The starting design was a 125-residue nanobody against a Phaeobacter toxin, possibly a single domain of that protein.

Target sequence: MGQPDPLSLYLTPKAQSDLEEVWLYSVRTWGREQADLYLDTLEQVFETLCYLPELAREYTEISPAVRMHQTGQHVVIYQAQADHLAVIRILGVRQNWRGVIRALDA

Starting nanobody: QVQLQESGGGLVQAGGSLRLSCAASGRGIERLAIGWFRKAPGKEREFVAAINMKSGTTYYADSVKGRFAFSRDNAKNTVYLQMNSLKPEDTAVYYCVAKWGVNTTYDEPEAYKYWGQGTQVTVSS

Modelled complex:
């Protein structure tokens, strides 16, 4: 009919802490200007996922399944729920994210 | 990383006005949304209003829309909530709150990472 509306975005408490750590680390490592550019890119990825929630394939190794989208130095772990996109975690690509994902089953 | 300091609470008669202030300090405030929740005895915390610091977009709970209005200081990092036409049911402790602005979930307390200590607003009949 018309253009589908994007999902609203919800960051879990842990994902909010992850985002803060990403920003602080980026400021320390690359300086404020580059950190802000990187966060703008990451926020644009969240918006893209809200429009296209099934962009990444599901990882069914855990229950409930999560989707994982790599962008830059990070992997966005999320679920598409009925009325919102839930960002579960934002983890570094070199992190033991497989171990972190298995801990979500706990 | 972010600290919130509320002020402006007090006692007022129904129909009166108060202006709440929230001074934010720390890094990255421009990437946040800053707003207010309130807690009345025997009730759950209730979303009141928020402003996205980057876009300036404001959000209000239906119960306060038209009566409460945001403004902010041109010196930045301080937001104000003008509360007009106050009613006894507005009586509560008002907490300044903040979250990442990209998080578009405004009415859930768990969406807000930062919380002030609260300021009492009491509206007498």
């Amino acid at each position: 009919m018309g253009q589908p509306d994007p999902l609203s975005l919800y960051l879990t408490p842990k994902a909010q802490s992850d985002l803060e750590e990403v920003w602080l680390y980026s400021v320390r490592t690359w300086g404020r200007e580059q950190a802000d550019l990187y966060l703008d890119t990451l926020e644009q990825v969240f918006e893209t996922l809200c429009y296209l929630p099934e962009l990444a394939r599901e990882y069914t190794e855990i229950s409930p399944a999560v989707r994982m989208h790599q962008t830059g130095q990070h992997v966005v772990i999320y679920q598409a729920q009925a009325d919102h996109l839930a960002v579960i975690r934002i983890l570094g690509v070199r992190q033991n994210w497989r171990g972190v994902i298995r801990a979500l089953d706990a | 990383q972010v600290q919130l300091q509320e002020s402006g609470g007090g006692l007022v008669q129904a129909g009166g006005s108060l202006r709440l202030s929230c001074a934010a300090s720390g890094r990255g405030i421009e990437r946040l949304a800053i707003g207010w929740f309130r807690k009345a005895p025997g009730k759950e915390r209730e979303f009141v209003a928020a402003i996205n610091m980057k876009s300036g977009t404001t959000y209000y709970a239906d119960s306060v829309k038209g009566r409460f209005a945001f403004s902010r200081d041109n010196a930045k990092n301080t937001v104000y909530l003008q509360m007009n036409s106050l009613k006894p049911e507005d009586t509560a402790v008002y907490y300044c709150v903040a979250k990442w602005g990209v998080n578009t979930t405004y009415d859930e307390p768990e969406a807000y990472k930062y919380w002030g200590q609260g300021t009492q607003v009491t509206v007498s009949s």

Residues are numbered sequentially along each chain, not by an antibody scheme. All structures were computed, and every effect on binding was judged from those models rather than measured.

The nanobody sat across a largely helical surface and an adjoining strand. Arg31 in its CDR1 formed salt bridges with the target's Asp36, Asp40 and Glu43, and Lys54 in CDR2 shared the last two. In CDR3, Trp100 lay against target Gln16, Leu19, Glu20 and Trp23, while Thr104 and Thr105 made backbone hydrogen bonds with target Leu9. The binder's Lys113 and Tyr114 both engaged target Glu20.

Each step mutated the incumbent, meaning the best design so far, and was compared with it.

## Step 1: G28Y, R31Y, Y112R

The binder's Gly28 grazed target Trp23 and Arg32, and its Tyr112 grazed Gln16. Arg31 bridged the three target acids and packed against Trp23 and Leu39. The interface after these mutations was predicted to be far less stable, and they were dropped.

No reliable pose emerged. Tyrosine cannot replace arginine's charge at the acidic patch, a plausible cause, though the other mutations may have contributed.

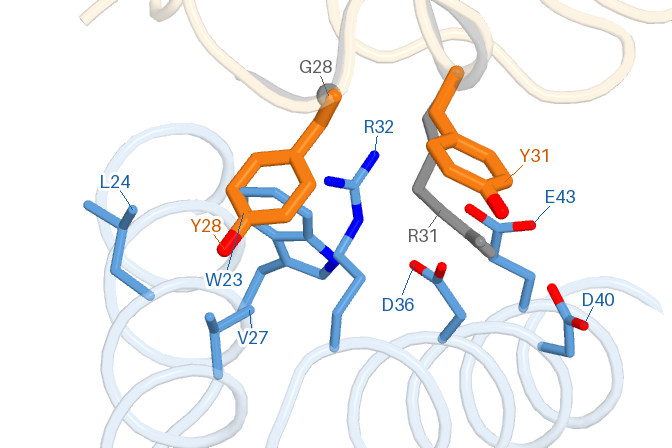
R31Y and G28Y, laid onto the earlier pose near target Trp23, Arg32, Asp36, Asp40 and Glu43, with old side chains gray, new ones orange and target residues blue. These views use one predicted model apiece and draw its polar contacts as dashes; only those that persist from model to model count as bonds in the text.

## Step 2: A111M

Ala111 in CDR3 hydrogen-bonded to target Gln16 through its backbone. Predicted binding after A111M was about the same, so the incumbent stayed.

Methionine kept that bond and reached target Tyr10 and Pro13, but the binder's Lys113 lost its hydrogen bond to Ser17. Gain and loss may have cancelled.

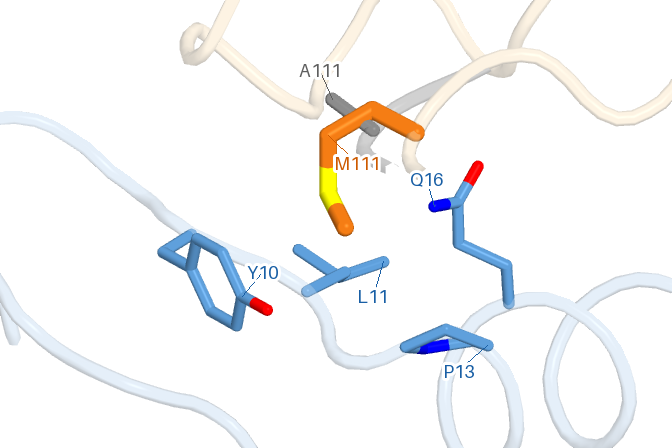
A111M beside target Tyr10, Leu11, Pro13 and Gln16.

## Step 3: K99M

Lys99 in CDR3 only brushed target Gln16. Modelled binding improved with K99M, and this variant became the incumbent.

Methionine made no more contact than lysine had. However, the binder's Trp100 gained a backbone hydrogen bond to target Gln16, and Asn103 gained packing on Tyr10 and a bond to the Leu11 backbone, while Gln1 left target Leu24. The benefit was probably indirect, with an uncharged side chain letting the loop settle.

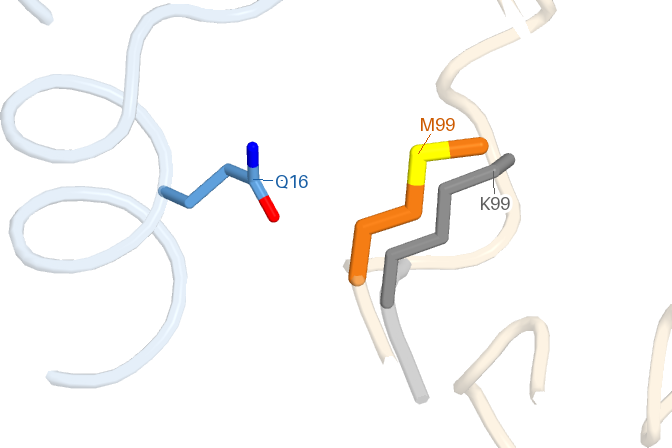
K99M near target Gln16.

## Step 4: K54R

Lys54 in CDR2 now formed a single salt bridge, with target Asp40. Computed binding strength for K54R seemed level with the incumbent's, and it was not adopted.

Arginine made the same bridge, suggesting that either positive side chain could serve.

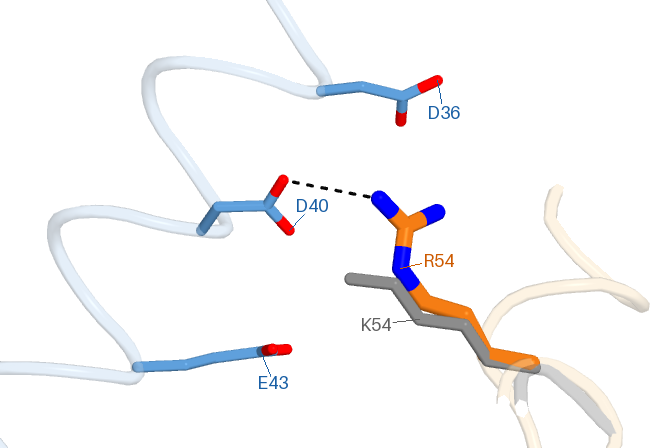
K54R facing target Asp36, Asp40 and Glu43.

## Step 5: V102A

Val102 in CDR3 packed against target Leu9, Leu11, Glu43 and Phe46. The V102A variant had a predicted affinity similar to that of the incumbent, which was retained.

Alanine touched only Glu43, and the binder's Lys113 picked up packing on target Gln16. Valine's hydrophobic contacts apparently contributed little net benefit.

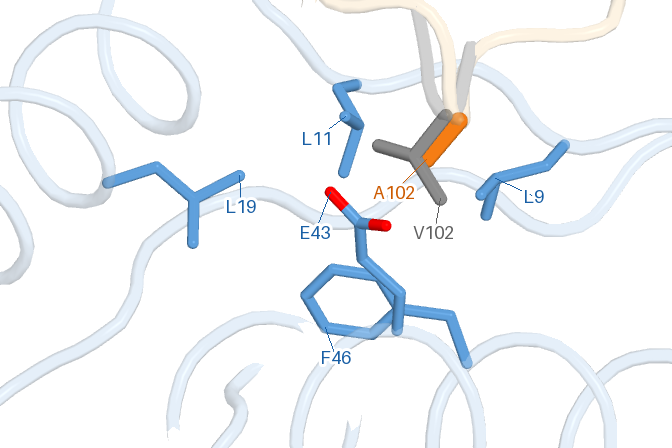
V102A among target Leu9, Leu11, Leu19, Glu43 and Phe46.

## Step 6: R31D, V102P, N103Y

The binder's Arg31 held the acidic patch, Val102 lay by target Leu9 and Phe46, and Asn103 contacted Tyr10 and Leu11. Relative to the incumbent, these mutations seemed to strongly disfavor complex formation in the models and were discarded.

The variant could not be placed with confidence. Aspartate facing three carboxylates would be expected to repel them, and proline may have distorted CDR3, but the effects could not be separated.

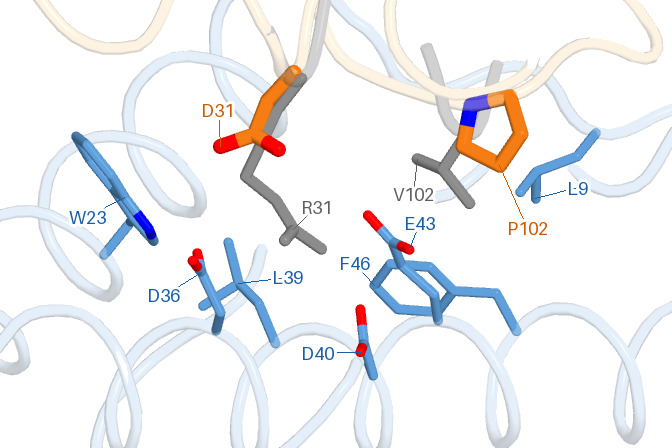
R31D and V102P, laid onto the earlier pose near target Leu9, Asp36, Asp40, Glu43 and Phe46.

## Step 7: K54G, N103D, K113Y

The binder's Lys54 bridged target Asp40, Asn103 bonded to the Leu11 backbone, and Lys113 engaged Ser17 and Glu20. The modelled interface was much less stable after these mutations, and the incumbent stood.

Gly54 and Asp103 made no lasting contact, while Tyr113 packed against target Pro13 and Gln16. Val102 lost some packing, and Thr104 lost its backbone pairing with target Leu9. Removing two positive charges and adding a negative one probably suited this acidic surface poorly.

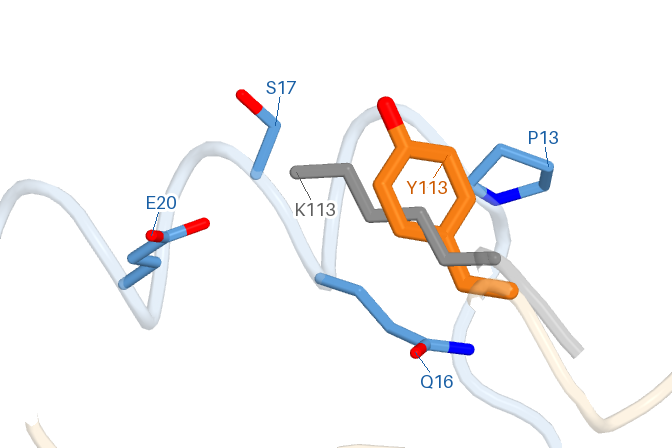
K113Y beside target Pro13, Gln16, Ser17 and Glu20.

## Step 8: G28T, K54R, V102A

The binder's Gly28 skimmed target Trp23, Lys54 paired with Asp40, and Val102 touched Leu9, Leu11, Glu43 and Phe46. Predicted binding was stronger, and all three mutations were carried forward.

Thr28 packed against target Glu20, Trp23 and Leu24, and Arg54 bridged both Asp36 and Asp40. Ala102 kept only Glu43, while Trp100 gained contact with target Leu11 and a hydrogen bond to Glu43. Since K54R and V102A had each been neutral alone, threonine filling the space beside the helix is a plausible explanation, but so is cooperation among the three.

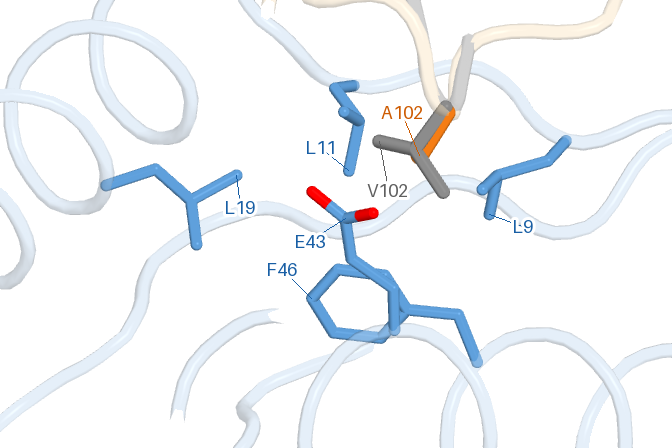
V102A with target Leu9, Leu11, Leu19, Glu43 and Phe46.

## Step 9: R31T, E110S, Y114V

The binder's Arg31 retained its three salt bridges, Glu110 grazed target Tyr10 and Pro13, and Tyr114 hydrogen-bonded to Glu20. Computed binding worsened sharply, so none of the mutations was kept.

Thr31 merely brushed target Trp23 and Val114 lost contact, although Ser110 made a backbone hydrogen bond to Tyr10. The binder's Thr28 also came away from Glu20 and Trp23. The lost bonds to the target's acids probably outweighed the one gained.

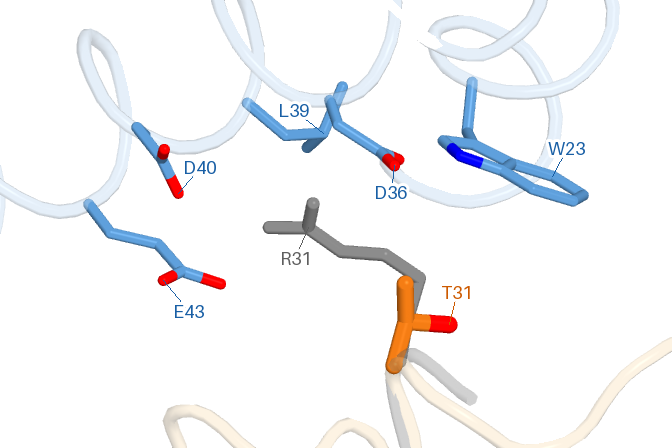
R31T opposite target Trp23, Asp36, Leu39, Asp40 and Glu43.

## Step 10: R27M, R54N, T104S

The binder's Arg27 rested on target Leu24, Arg54 bridged Asp36 and Asp40, and Thr104 paired with the Leu9 backbone. Predicted binding strength seemed far lower than for the incumbent, which remained.

Ser104 preserved the backbone bonds and Met27 packed against target Trp23. Asn54 made no stable contact, however, and Thr28 lost its packing on the helix. Those losses offered a likelier explanation than the conservative change at 104.

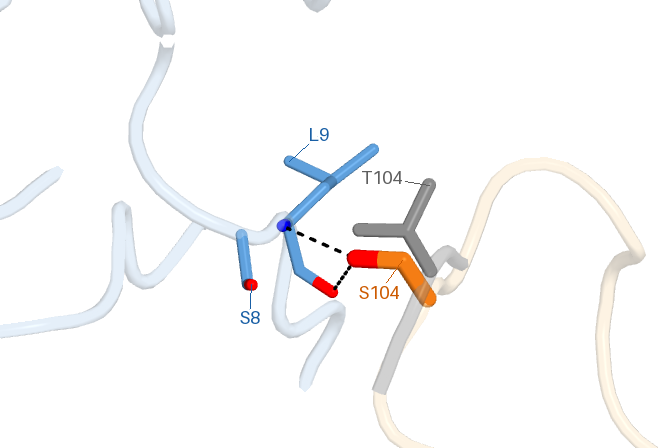
T104S alongside target Ser8 and Leu9.

## Step 11: L32M, N52R, T105G

Neither Leu32 in CDR1 nor Asn52 in CDR2 touched the target consistently. Thr105 bonded to the backbone of target Leu9 and packed against Tyr10. This variant's predicted affinity was higher, and it replaced the incumbent.

Met32 reached target Glu20, and Arg31 regained packing on Leu39 that it had lost in step 8. Arg52 still made no steady contact, and Gly105 gave up the backbone bonds. The contacts did not readily explain the gain, though extra positive charge near an acidic target may have helped.

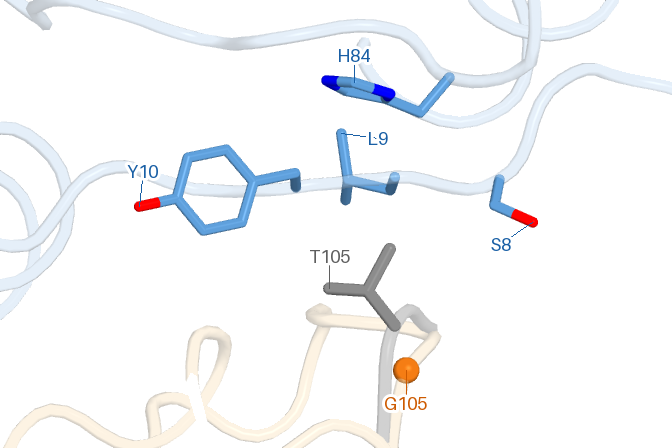
T105G near target Ser8, Leu9, Tyr10 and His84.

## Step 12: T28D, G105S, E110G

The binder's Thr28 now hydrogen-bonded to target Glu20 besides packing on the helix. Gly105 and Glu110 lightly touched target Leu9 and Tyr10, respectively. The mutations were predicted to disfavor complex formation heavily and were set aside.

Ser105 restored the backbone bonds to target Leu9, and Gly110 made one to Tyr10. Asp28 kept only Trp23, and Tyr114 lost its packing on Glu20. A carboxylate close to target Glu20 may have cost more than the new bonds returned.

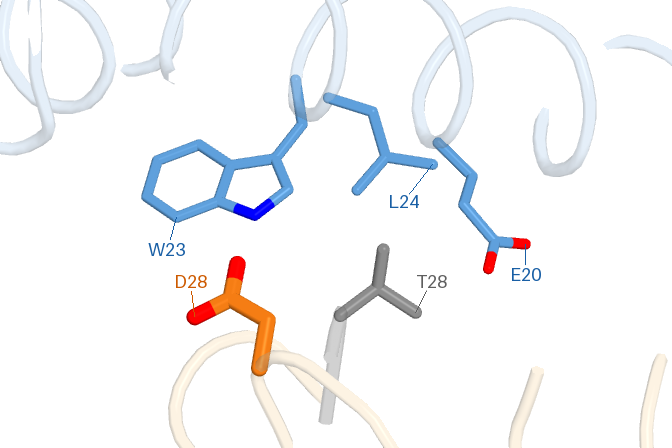
T28D against target Glu20, Trp23 and Leu24.

## Step 13: R52N, R54K, N103S

The binder's Arg52 had no stable partner, Arg54 bridged target Asp36 and Asp40, and Asn103 contacted Tyr10 and Leu11. The computed interface was less stable, leaving the incumbent in place.

Asn52 also lacked contacts, Lys54 reached only Asp40, and Ser103 bonded to the target's Leu9 backbone instead. Thr28 lost its hydrogen bond to target Glu20. A weaker attraction between CDR2 and the acidic patch was one possible cause.

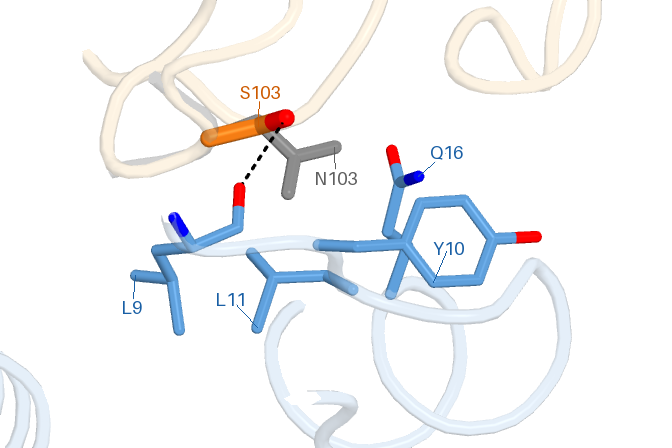
N103S beside target Leu9, Tyr10, Leu11 and Gln16.

## Step 14: N103S

This step changed only the binder's Asn103, which packed against target Tyr10 and Leu11 and bonded to the latter's backbone. Predicted binding after N103S was about the same, and asparagine was kept.

Serine again bonded to the Leu9 backbone, apparently a fair exchange. This suggested that the loss in step 13 came from the CDR2 mutations or their combination with N103S.

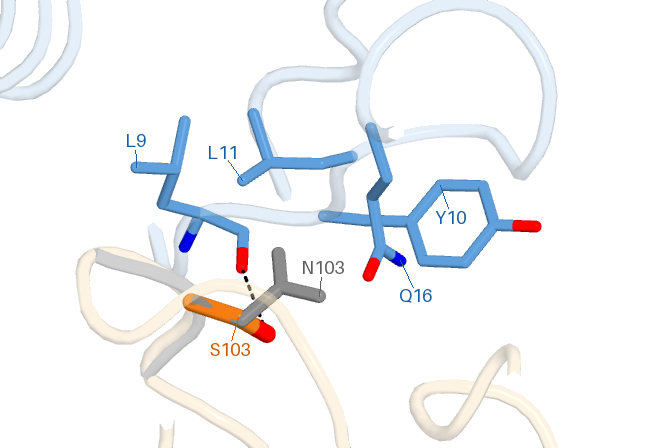
N103S alone, with target Leu9, Tyr10, Leu11 and Gln16.

## Step 15: R27I, M32H, Y114L

The binder's Arg27 lay on target Trp23, while Met32 and Tyr114 both packed against Glu20, the tyrosine also hydrogen-bonding to it. Modelled binding worsened, and the mutations were not taken up.

Ile27 and His32 only grazed Glu20, Leu114 lost contact, and Thr28 let go of Glu20 and Trp23. The loss was probably shared across this group of contacts.

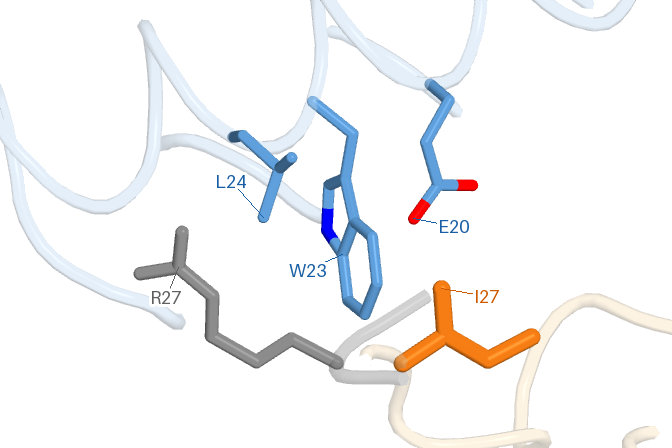
R27I near target Glu20, Trp23 and Leu24.

## Step 16: A111D

The binder's Ala111 still made its backbone hydrogen bond to target Gln16. Predicted binding strength for A111D seemed lower than for the incumbent, so alanine stayed.

Aspartate only brushed target Tyr10 and Gln16, and the binder's Lys113 lost its salt bridge with Glu20. Methionine had been tolerated here in an earlier design, so charge was a likelier problem than size.

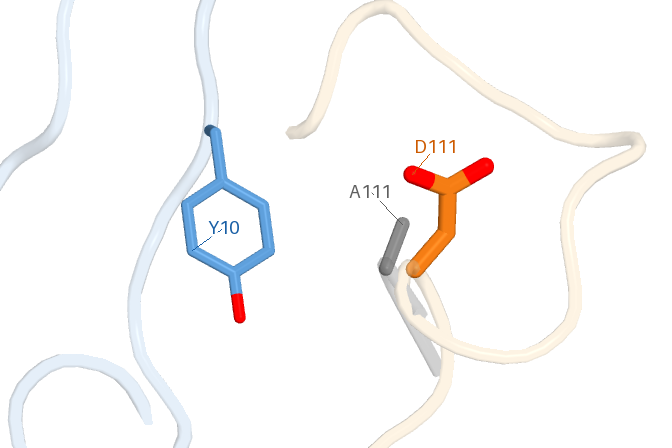
A111D next to target Tyr10.

## Step 17: A102K

The binder's Ala102 packed against target Glu43. The A102K variant had a lower predicted affinity than the incumbent and was not retained.

Lysine packed against Glu43 without forming a salt bridge. The binder's Arg27 gained a bridge to target Glu20, but Thr28 lost Glu20 and Leu24. A long, charged side chain may have fitted poorly in this partly hydrophobic spot and shifted the pose.

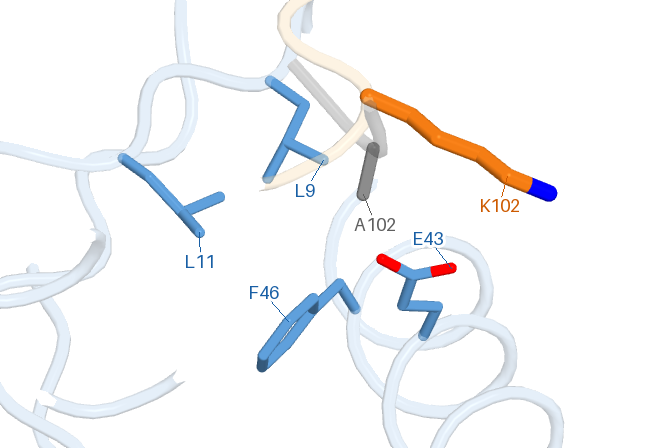
A102K among target Leu9, Leu11, Glu43 and Phe46.

## The resulting design

The best design came from step 11 and carried G28T, L32M, N52R, K54R, K99M, V102A and T105G. It was predicted to bind far better than the start, with a confidently modelled interface.

Final nanobody: QVQLQESGGGLVQAGGSLRLSCAASGRTIERMAIGWFRKAPGKEREFVAAIRMRSGTTYYADSVKGRFAFSRDNAKNTVYLQMNSLKPEDTAVYYCVAMWGANTGYDEPEAYKYWGQGTQVTVSS

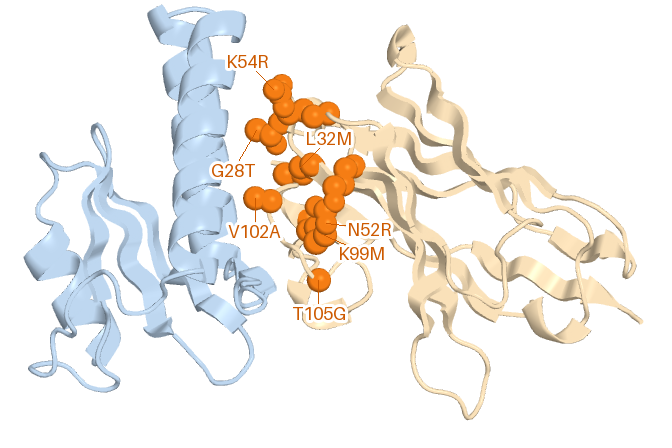
The whole final complex, with the target pale blue, the binder pale orange and side chains that differ from the start as orange spheres.

## What the target wanted

The predictions favored positive side chains facing the target's Asp36, Asp40 and Glu43, supplied by the binder's Arg31 and Arg54. Every variant that removed either charge fared far worse, although each also carried other mutations.

Around target Glu20, Trp23 and Leu24, the models favored packing combined with hydrogen-bond donors, provided by the binder's Thr28, Met32, Lys113 and Tyr114. Trp100 made broad contact in the middle of the site but was never varied. Methionine was preferred to lysine at 99, and a small nonpolar residue sufficed at 102. Along the target strand, asparagine or serine served at 103 and Thr104 kept its backbone pairing with Leu9, whereas the pairing from 105 appeared dispensable.

The predictions argued against aspartate at binder position 111 and, less directly, at 28, 31 and 103. They also disfavored lysine at 102, so positive charge was not welcome everywhere. Variants that pulled Thr28 away from target Glu20 consistently fared worse.